Substitutions in a minibinder against a Streptomyces TIGR02391 family protein

An arginine projects from a helix at the heart of the site on the target, a TIGR02391 family protein from Streptomyces. It offers a binder both a charged tip for pairing and a long aliphatic stem for packing. All structures and binding effects described here come from computational prediction, and none has been measured.

Target sequence: MAGEDMARNEVHRGLGILADMDEWAARLVPDAPTLPADQFHPWVWEPAAPLWGAEARQDAVLAAARTVNRRLQQKLGRHDIGETDLCMQAFDMKEPVAGKPRLRFDGDRNTPTWRARQEGAKYLAAGAFLALRNVAAHEDEVTWTEQEALEHLATLSVLARWIEQCTVERAT

Starting minibinder, 67 residues: SLADIFTKSQLKGFIEEAERQIAELRRKLAAIGFQSNEELDAALVKQHIIRYNSRKALEEVEEAERQ

A model of the two together, with the target as the first chain:
């Protein structure tokens, strides 16, 4: 009786150890990479840093968004519009006309890959500003976790890098 | 330390004033969309720093009172 119960209990314990997926994952999967915020694009981290240090996560994200918009406007010489509307015009595949310069990735413009880069950047950038404008319009602070706020900063950092690497094409 | 300089009542007052200023600055910034305004941006940073430092000092005062 006691010997059989002990053997059965040891088998159940052994099966629990063998099936421990949390410990297995920790031993077989390396530590997840970290993303140091101070390596975000300077247009994003410089305005965000003092607010982030003061634990003002929403205002840090919005300050970064304002700076990315300002840099976009400065690069294109467009101060009449900004944000969503400017992103839609800037990345548009149409040729530039007077007053409507374009941002252009390098590469062969006759390829589907280049067209996808242009349109992908257009929609992601315009969508990001549209969503954050809704956040900025609310008087109450959103309830982002620290991780969610970092994800917003990382998205803005990607957009900043795309804007910076593009050339400006103007009408002749 | 700010906890050595200011009373608990003073620190609560600094927090409340900073919160009023933050709310007003957020409204001003929302009214101009995402246009940059260096003066408003700098003012917002300042008020957040004041609130943060005042909250930390207040926690120090309250912790000392519990000891």
């Amino acid at each position: 009786m006691a010997g059989e119960d002990m053997a059965r209990n040891e088998v159940h314990r052994g099966l629990g150890i063998l099936a421990d997926m949390d410990e297995w994952a920790a031993r077989l999967v390396p530590d997840a990479p970290t993303l140091p915020a101070d390596q975000f694009h300077p247009w994003v981290w410089e305005p965000a840093a003092p607010l982030w240090g003061a634990e003002a996560r929403q205002d840090a994200v919005l300050a970064a968004a304002r700076t990315v918009n300002r840099r976009l406007q400065q690069k294109l010489g467009r101060h009449d519009i900004g944000e969503t509307d400017l992103c839609m015009q800037a990345f548009d595949m149409k040729e530039p006309v007077a007053g409507k310069p374009r941002l252009r990735f390098d590469g062969d413009r006759n390829t589907p890959t280049w067209r996808a880069r242009q349109e992908g950047a257009k929609y992601l950038a315009a969508g990001a500003f549209l969503a954050l404008r809704n956040v900025a319009a609310h008087e109450d602070e959103v309830t982002w976790t620290e991780q969610e706020a970092l994800e917003h900063l990382a998205t803005l950092s990607v957009l900043a890098r795309w804007i910076e690497q593009c050339t400006v094409e103007r009408a002749t | 330390s700010l906890a050595d300089i200011f009373t608990k009542s003073q620190l609560k007052g600094f927090i409340e004033e900073a919160e009023r200023q933050i709310a007003e600055l957020r409204r001003k910034l929302a009214a101009i969309g995402f246009q940059s305004n260096e003066e408003l941006d700098a003012a917002l940073v300042k008020q957040h720093i004041i609130r943060y430092n005042s909250r930390k000092a207040l926690e120090e005062v309250e912790e000392a009172e519990r000891q």

In the starting model, this arginine, target Arg66, forms a salt bridge with binder Asp41 and touches binder Leu29 and Phe34. Phe34, in the loop between the binder's two helices, occupies a pocket that includes target Leu62, Ala65, Phe129 and Leu132. The first helix pairs Arg26 with target Asp59 and Glu141, while the second lays Leu44, Val45, His48 and Tyr52 along the target stretch from Pro50 to Asp59. Each binder mutant is made from, and compared with, the best design so far, called the parent sequence.

(1) Leu44→Ile is expected to enhance affinity. Leucine at this second-helix position rests against target Asp59, whereas isoleucine only grazes target Leu51, Asp59 and Arg66. Binder His48, one turn away, gains packing against Asp59, so the benefit may be indirect, since the isoleucine's own contacts do not explain it. The substitution is carried forward.

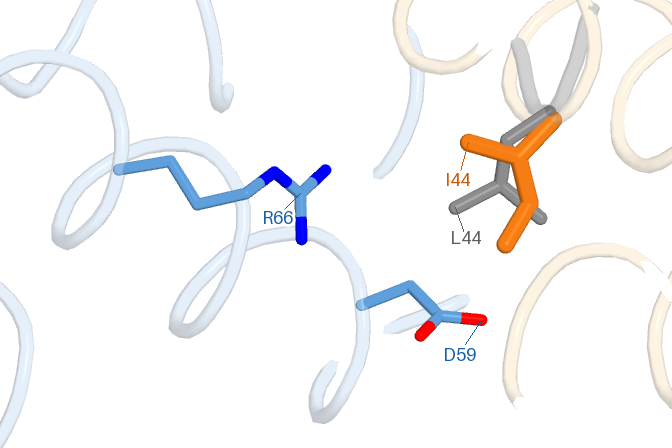
Leu44→Ile near target Asp59 and Arg66, with the old binder laid onto the new pose, the old side chain gray, the new one orange and target residues blue. Throughout, dashed lines are the polar contacts of just the one model drawn; the text follows the consensus of the predictions, so the two can differ.

(2) His48→Val lowers predicted affinity. From the second helix, histidine lies against target Leu51, Ala56 and Asp59 and hydrogen-bonds to the aspartate. Valine keeps the two nonpolar contacts but cannot make that bond, a likely cause of the decline. The pose also shifts: binder Gly33 loses a backbone hydrogen bond to target Arg133, and binder Phe34, which in this parent lies outside the pocket against target Asp80 and Ile81, moves toward target Leu62, Ala65 and Arg66.

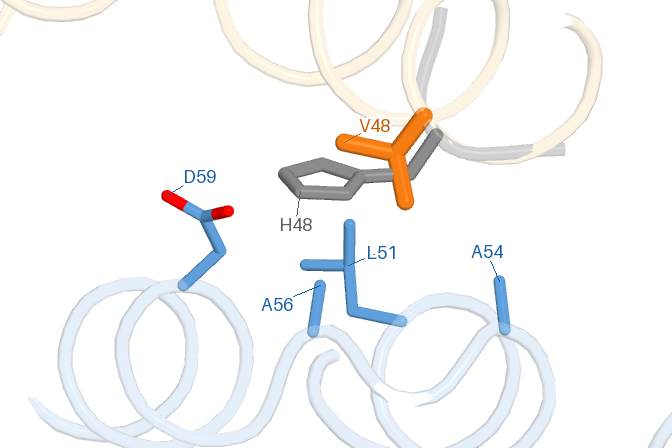
His48→Val with target Leu51, Ala54, Ala56 and Asp59.

(3) Lys46→Gln/Arg55→His ranks lower. Neither second-helix position has a persistent target contact before or after. Elsewhere, binder Ser36 gains a hydrogen bond to target Arg70, while binder Gly33 and Phe34 lose contacts with target Arg133 and Asp80, respectively. Removing positive charge might matter near this acidic stretch of the target, but the contacts give no clear explanation.

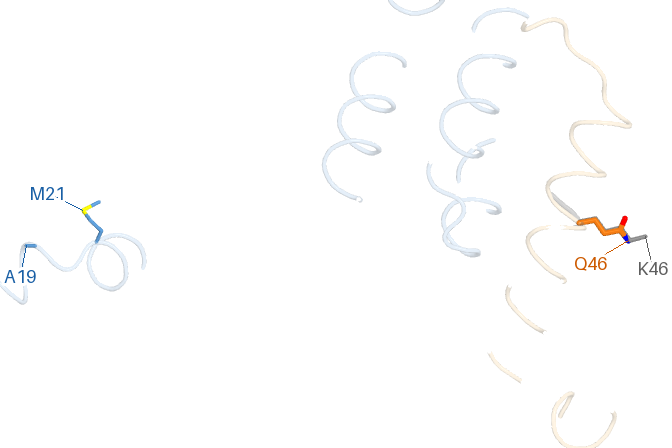
Lys46→Gln with target Ala19 and Met21.

(4) With Arg26→Asn, predicted affinity falls sharply. The arginine reaches from the first helix to form salt bridges with target Asp59 and Glu141. Asparagine is neutral and much shorter, so it probably cannot link these carboxylates, and the mutant cannot be placed reliably on the target.

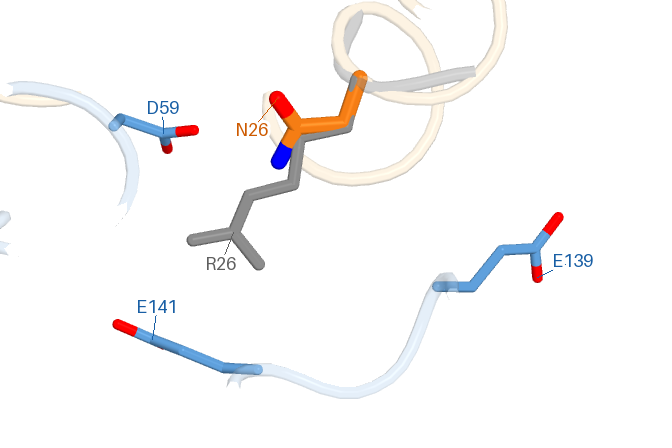
Arg26→Asn, laid onto the earlier design's pose, with target Asp59, Glu139 and Glu141.

(5) His48→Val/Ile49→Leu is predicted to be very harmful. Valine again removes the group that hydrogen-bonds to target Asp59, and this time no dependable binding geometry emerges. The decline exceeds that for valine alone, suggesting an added cost from Leu49, although the original Ile49 makes no lasting target contact that would explain it.

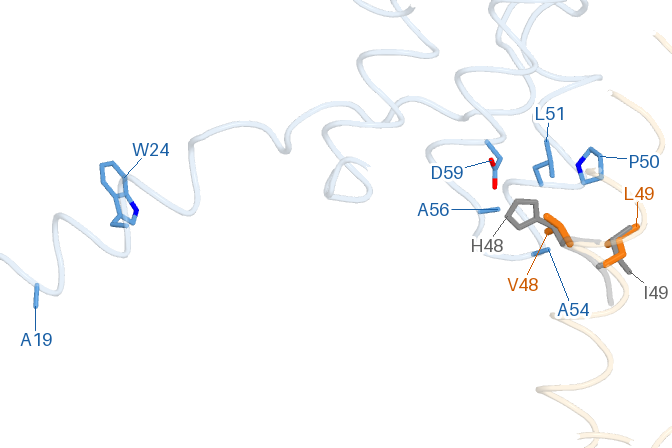
His48→Val/Ile49→Leu with target residues including Trp24, Pro50, Leu51 and Asp59.

(6) Asp41→Thr is expected to reduce affinity. The second-helix aspartate forms a salt bridge with target Arg66, whereas neutral threonine finds no stable partner. Loss of the charge pair is the simplest interpretation, though the contacts of binder Gly33 and Phe34 also rearrange as in mutant 2.

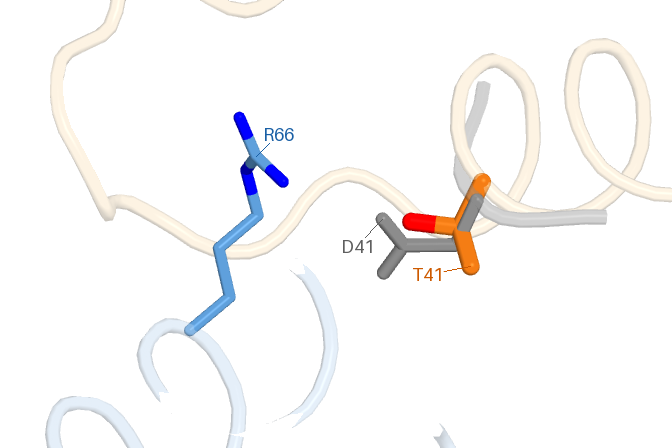
Asp41→Thr beside target Arg66.

(7) Arg26→Pro/Ile44→Val ranks far lower. Proline removes the salt bridges to target Asp59 and Glu141 and may distort the first helix, while valine shortens a side chain already in marginal contact. The modelled complex is too uncertain to interpret. Mutant 4 makes the loss of arginine a plausible cause, but the two effects are not separated here.

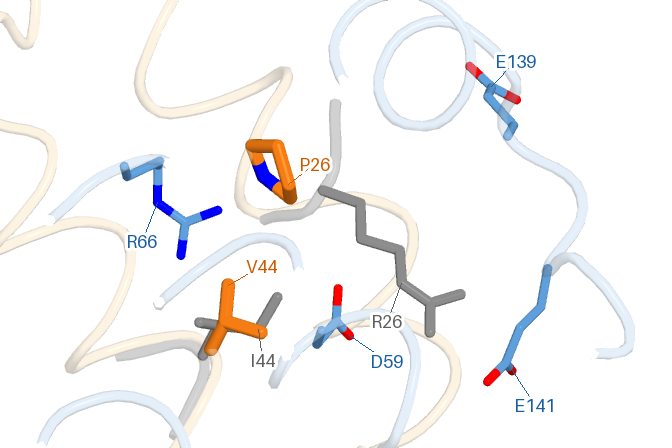
Arg26→Pro/Ile44→Val, laid onto the earlier design's pose, with target Asp59, Arg66, Glu139 and Glu141.

(8) Asn53→Phe is predicted to be harmful. Neither side chain engages the target consistently from this second-helix position. The pose nevertheless shifts, and the distant binder loop rearranges its contacts as in mutant 2. The ring seems to add hydrophobic bulk without finding a partner, although no local contact accounts for the result.

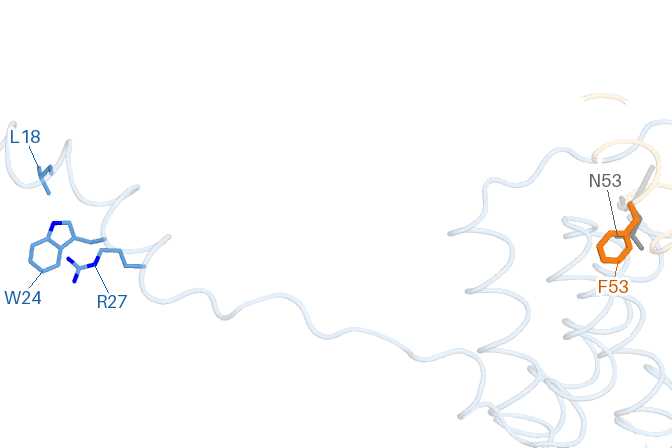
Asn53→Phe with target Leu18, Trp24 and Arg27.

(9) For Asn53→Trp, predicted affinity falls steeply. The asparagine has no regular target contact to lose, yet the mutant has no well-defined position on the target. Taken with mutant 8, this suggests that aromatic bulk is poorly tolerated here, and the larger ring more so.

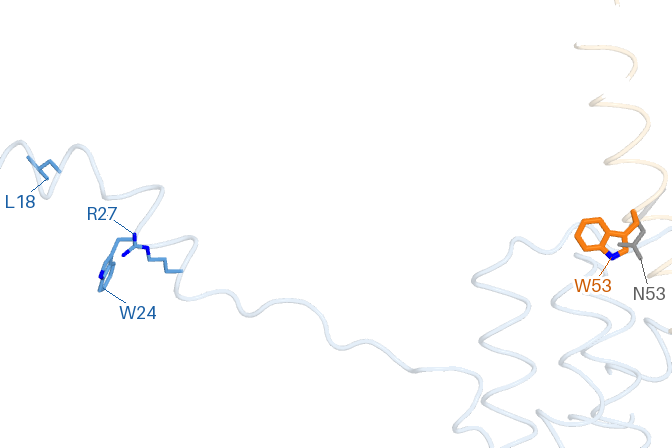
Asn53→Trp with target Leu18, Trp24 and Arg27.

(10) Ser36→Lys/Asn53→Leu ranks lower than the parent sequence. In the binder loop, serine touches target Arg70, while lysine lies along target Arg66 and Arg70 and hydrogen-bonds to target Thr67. Placing a positive charge between two arginines may offset these added contacts. Binder Leu53 finds no consistent partner, and Gly33 and Phe34 change contacts as in mutant 2. Either substitution could be responsible.

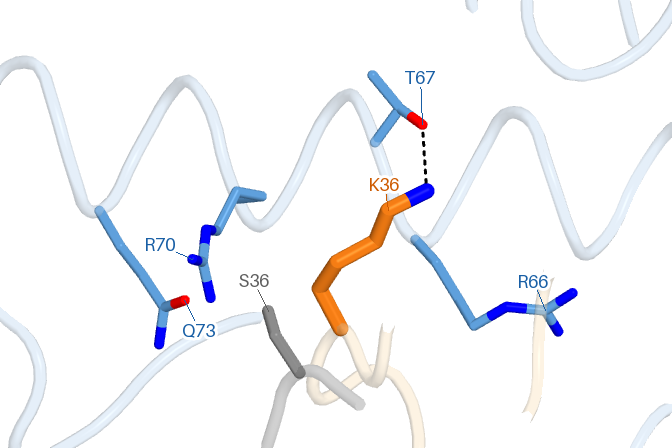
Ser36→Lys with target Arg66, Thr67, Arg70 and Gln73.

(11) With Phe34→Leu, predicted affinity rises. The parent's phenylalanine lies outside the pocket, along target Asp80 to Glu83. The pose shifts, and leucine settles among target Ala65, Arg66, Glu83, Phe129, Leu132 and Arg133. Its backbone keeps the hydrogen bond to target Asn69 and adds one to Glu83, although binder Gly33 loses its bond to target Arg133. The smaller, more flexible side chain probably fits this largely nonpolar pocket more readily. Leu34 joins Ile44 in the parent sequence.

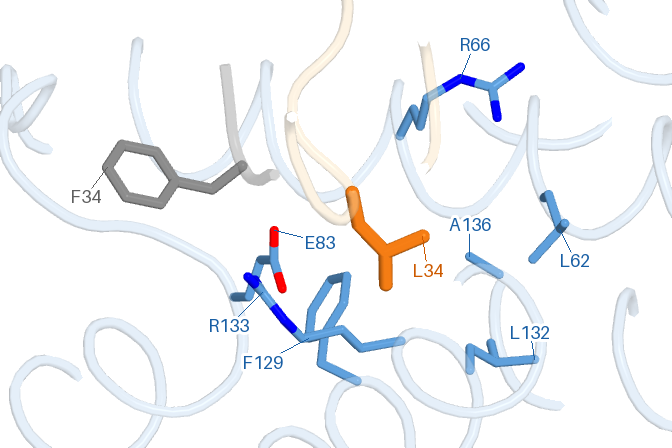
Phe34→Leu, with the old binder laid onto the new pose, among target residues including Arg66, Glu83, Phe129 and Leu132.

(12) His48→Met/Tyr52→Phe is expected to reduce affinity greatly. In the parent's second helix, His48 hydrogen-bonds to target Asp59 and Tyr52 rests on target Ala54 and Glu55. The replacements keep similar bulk but lack the imidazole and hydroxyl groups, and no trustworthy bound arrangement results. Loss of the histidine's bond would be consistent with mutants 2 and 5, but the tyrosine's share is unknown.

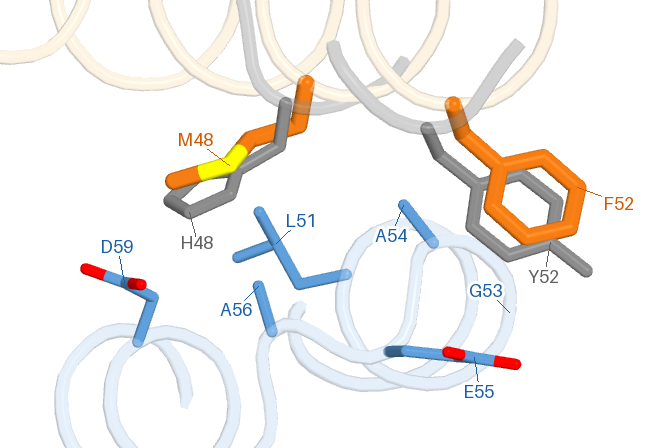
His48→Met/Tyr52→Phe with target residues including Leu51, Ala54, Glu55 and Asp59.

(13) Leu29→Lys ranks much lower. Both side chains reach from the first helix to target Arg66, but lysine brings a like charge close to it, and the salt bridge from binder Asp41 disappears. Binder Ala30 gains a contact with target Ala137, and binder Gly33 a backbone hydrogen bond to target Arg66. Repulsion and the lost charge pair appear to outweigh these gains.

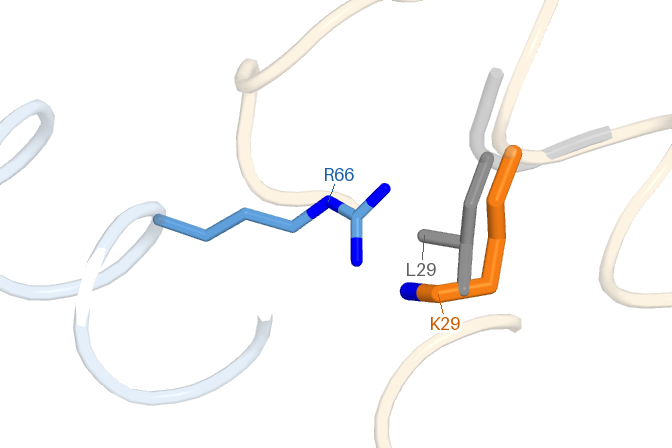
Leu29→Lys beside target Arg66.

(14) Leu34→Phe/Asn37→Asp lowers predicted affinity. Phenylalanine here stays in the pocket, keeps the backbone hydrogen bonds and additionally touches target Leu62, Asn69 and Ala136. Binder loop position 37 has no sustained target contact in either form. Broader contact thus need not mean a better design, though the cost cannot be assigned to either substitution.

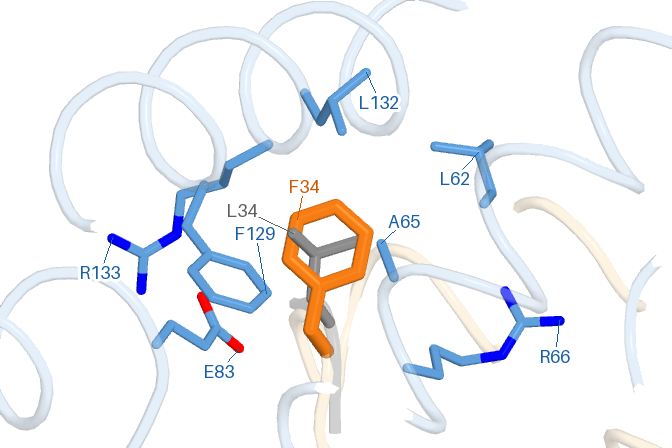
Leu34→Phe among target residues including Leu62, Ala65, Phe129 and Leu132.

(15) Ser36→Ala/Ile44→Leu is predicted to be helpful. Alanine gives up the hydrogen bond that serine makes to target Arg70 in this parent, but still nestles against target Arg66 and Arg70. Restored Leu44 replaces isoleucine's glancing contacts with packing against target Asp59, which binder Arg26 now also packs against. Closer packing there may contribute, but mutant 1 favored isoleucine in another background, and neither substitution is tested alone in this one. Both are carried forward.

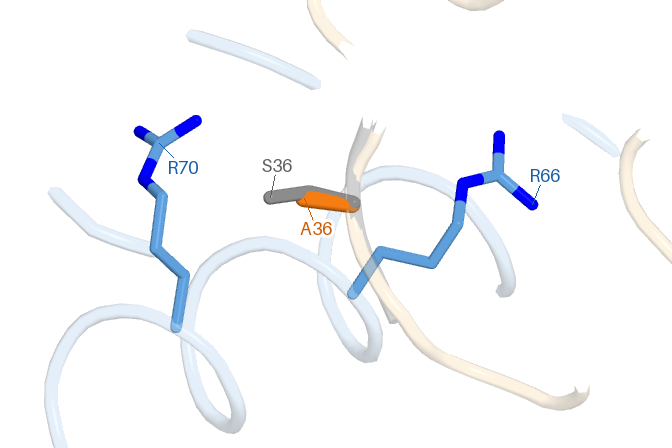
Ser36→Ala with target Arg66 and Arg70.

(16) Leu34→Phe, now on its own, ranks lower. The ring lies outside the pocket along target Asp80 to Glu83, keeping the backbone hydrogen bond to target Asn69 but losing that to Glu83. Binder Arg26 and Ala36 also lose packing against target Asp59 and Arg66, respectively. With mutants 11 and 14, this suggests that phenylalanine can enter the pocket but is seated less dependably than leucine, which is retained.

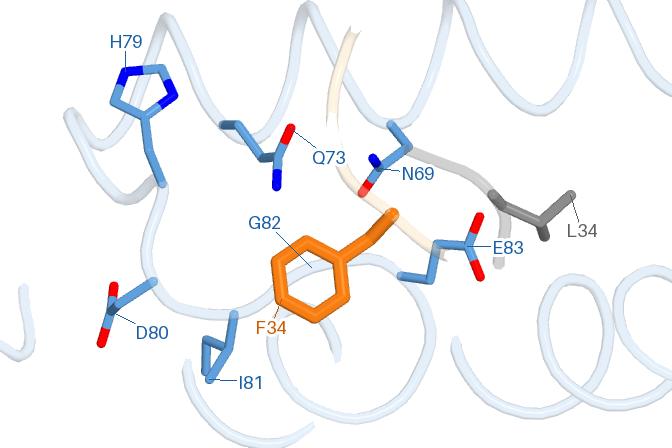
Leu34→Phe, with the old binder laid onto the new pose, near target residues including Asn69, Asp80, Ile81 and Glu83.

The best design is mutant 15, which ranks far above the start and has a confidently predicted interface. Because position 44 returns to leucine, its only net substitutions are Phe34→Leu/Ser36→Ala.

Final sequence: SLADIFTKSQLKGFIEEAERQIAELRRKLAAIGLQANEELDAALVKQHIIRYNSRKALEEVEEAERQ

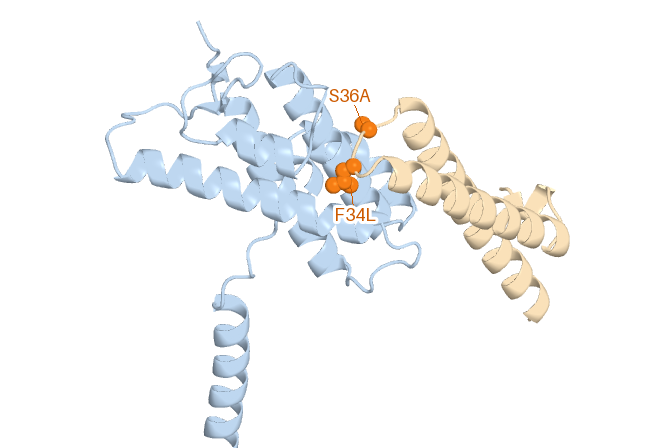
The whole final complex, with the target pale blue, the binder pale orange and the side chains from Phe34→Leu/Ser36→Ala as orange spheres.

The predictions favor a binder that complements the charges of target Arg66 and Asp59 and seats a hydrophobic loop residue in the pocket. Around target Arg66, this means a nonpolar leucine at binder position 29 and an aspartate at 41. Around target Asp59, it means an arginine at binder position 26, which also reaches target Glu141, and a hydrogen-bonding histidine at 48. Leucine is preferred to phenylalanine at binder position 34, with its backbone bonded to target Asn69 and Glu83. A small residue at binder position 36 and packing from Leu44, Val45 and Tyr52 complete the modelled interface, although their individual roles are less well established.

The predictions disfavor positive charge beside target Arg66, removal of the charged or polar groups at binder positions 26, 41 and 48, and aromatic bulk at 53. Binder positions without direct contacts, such as the pair Lys46 and Arg55, should not be assumed free to change.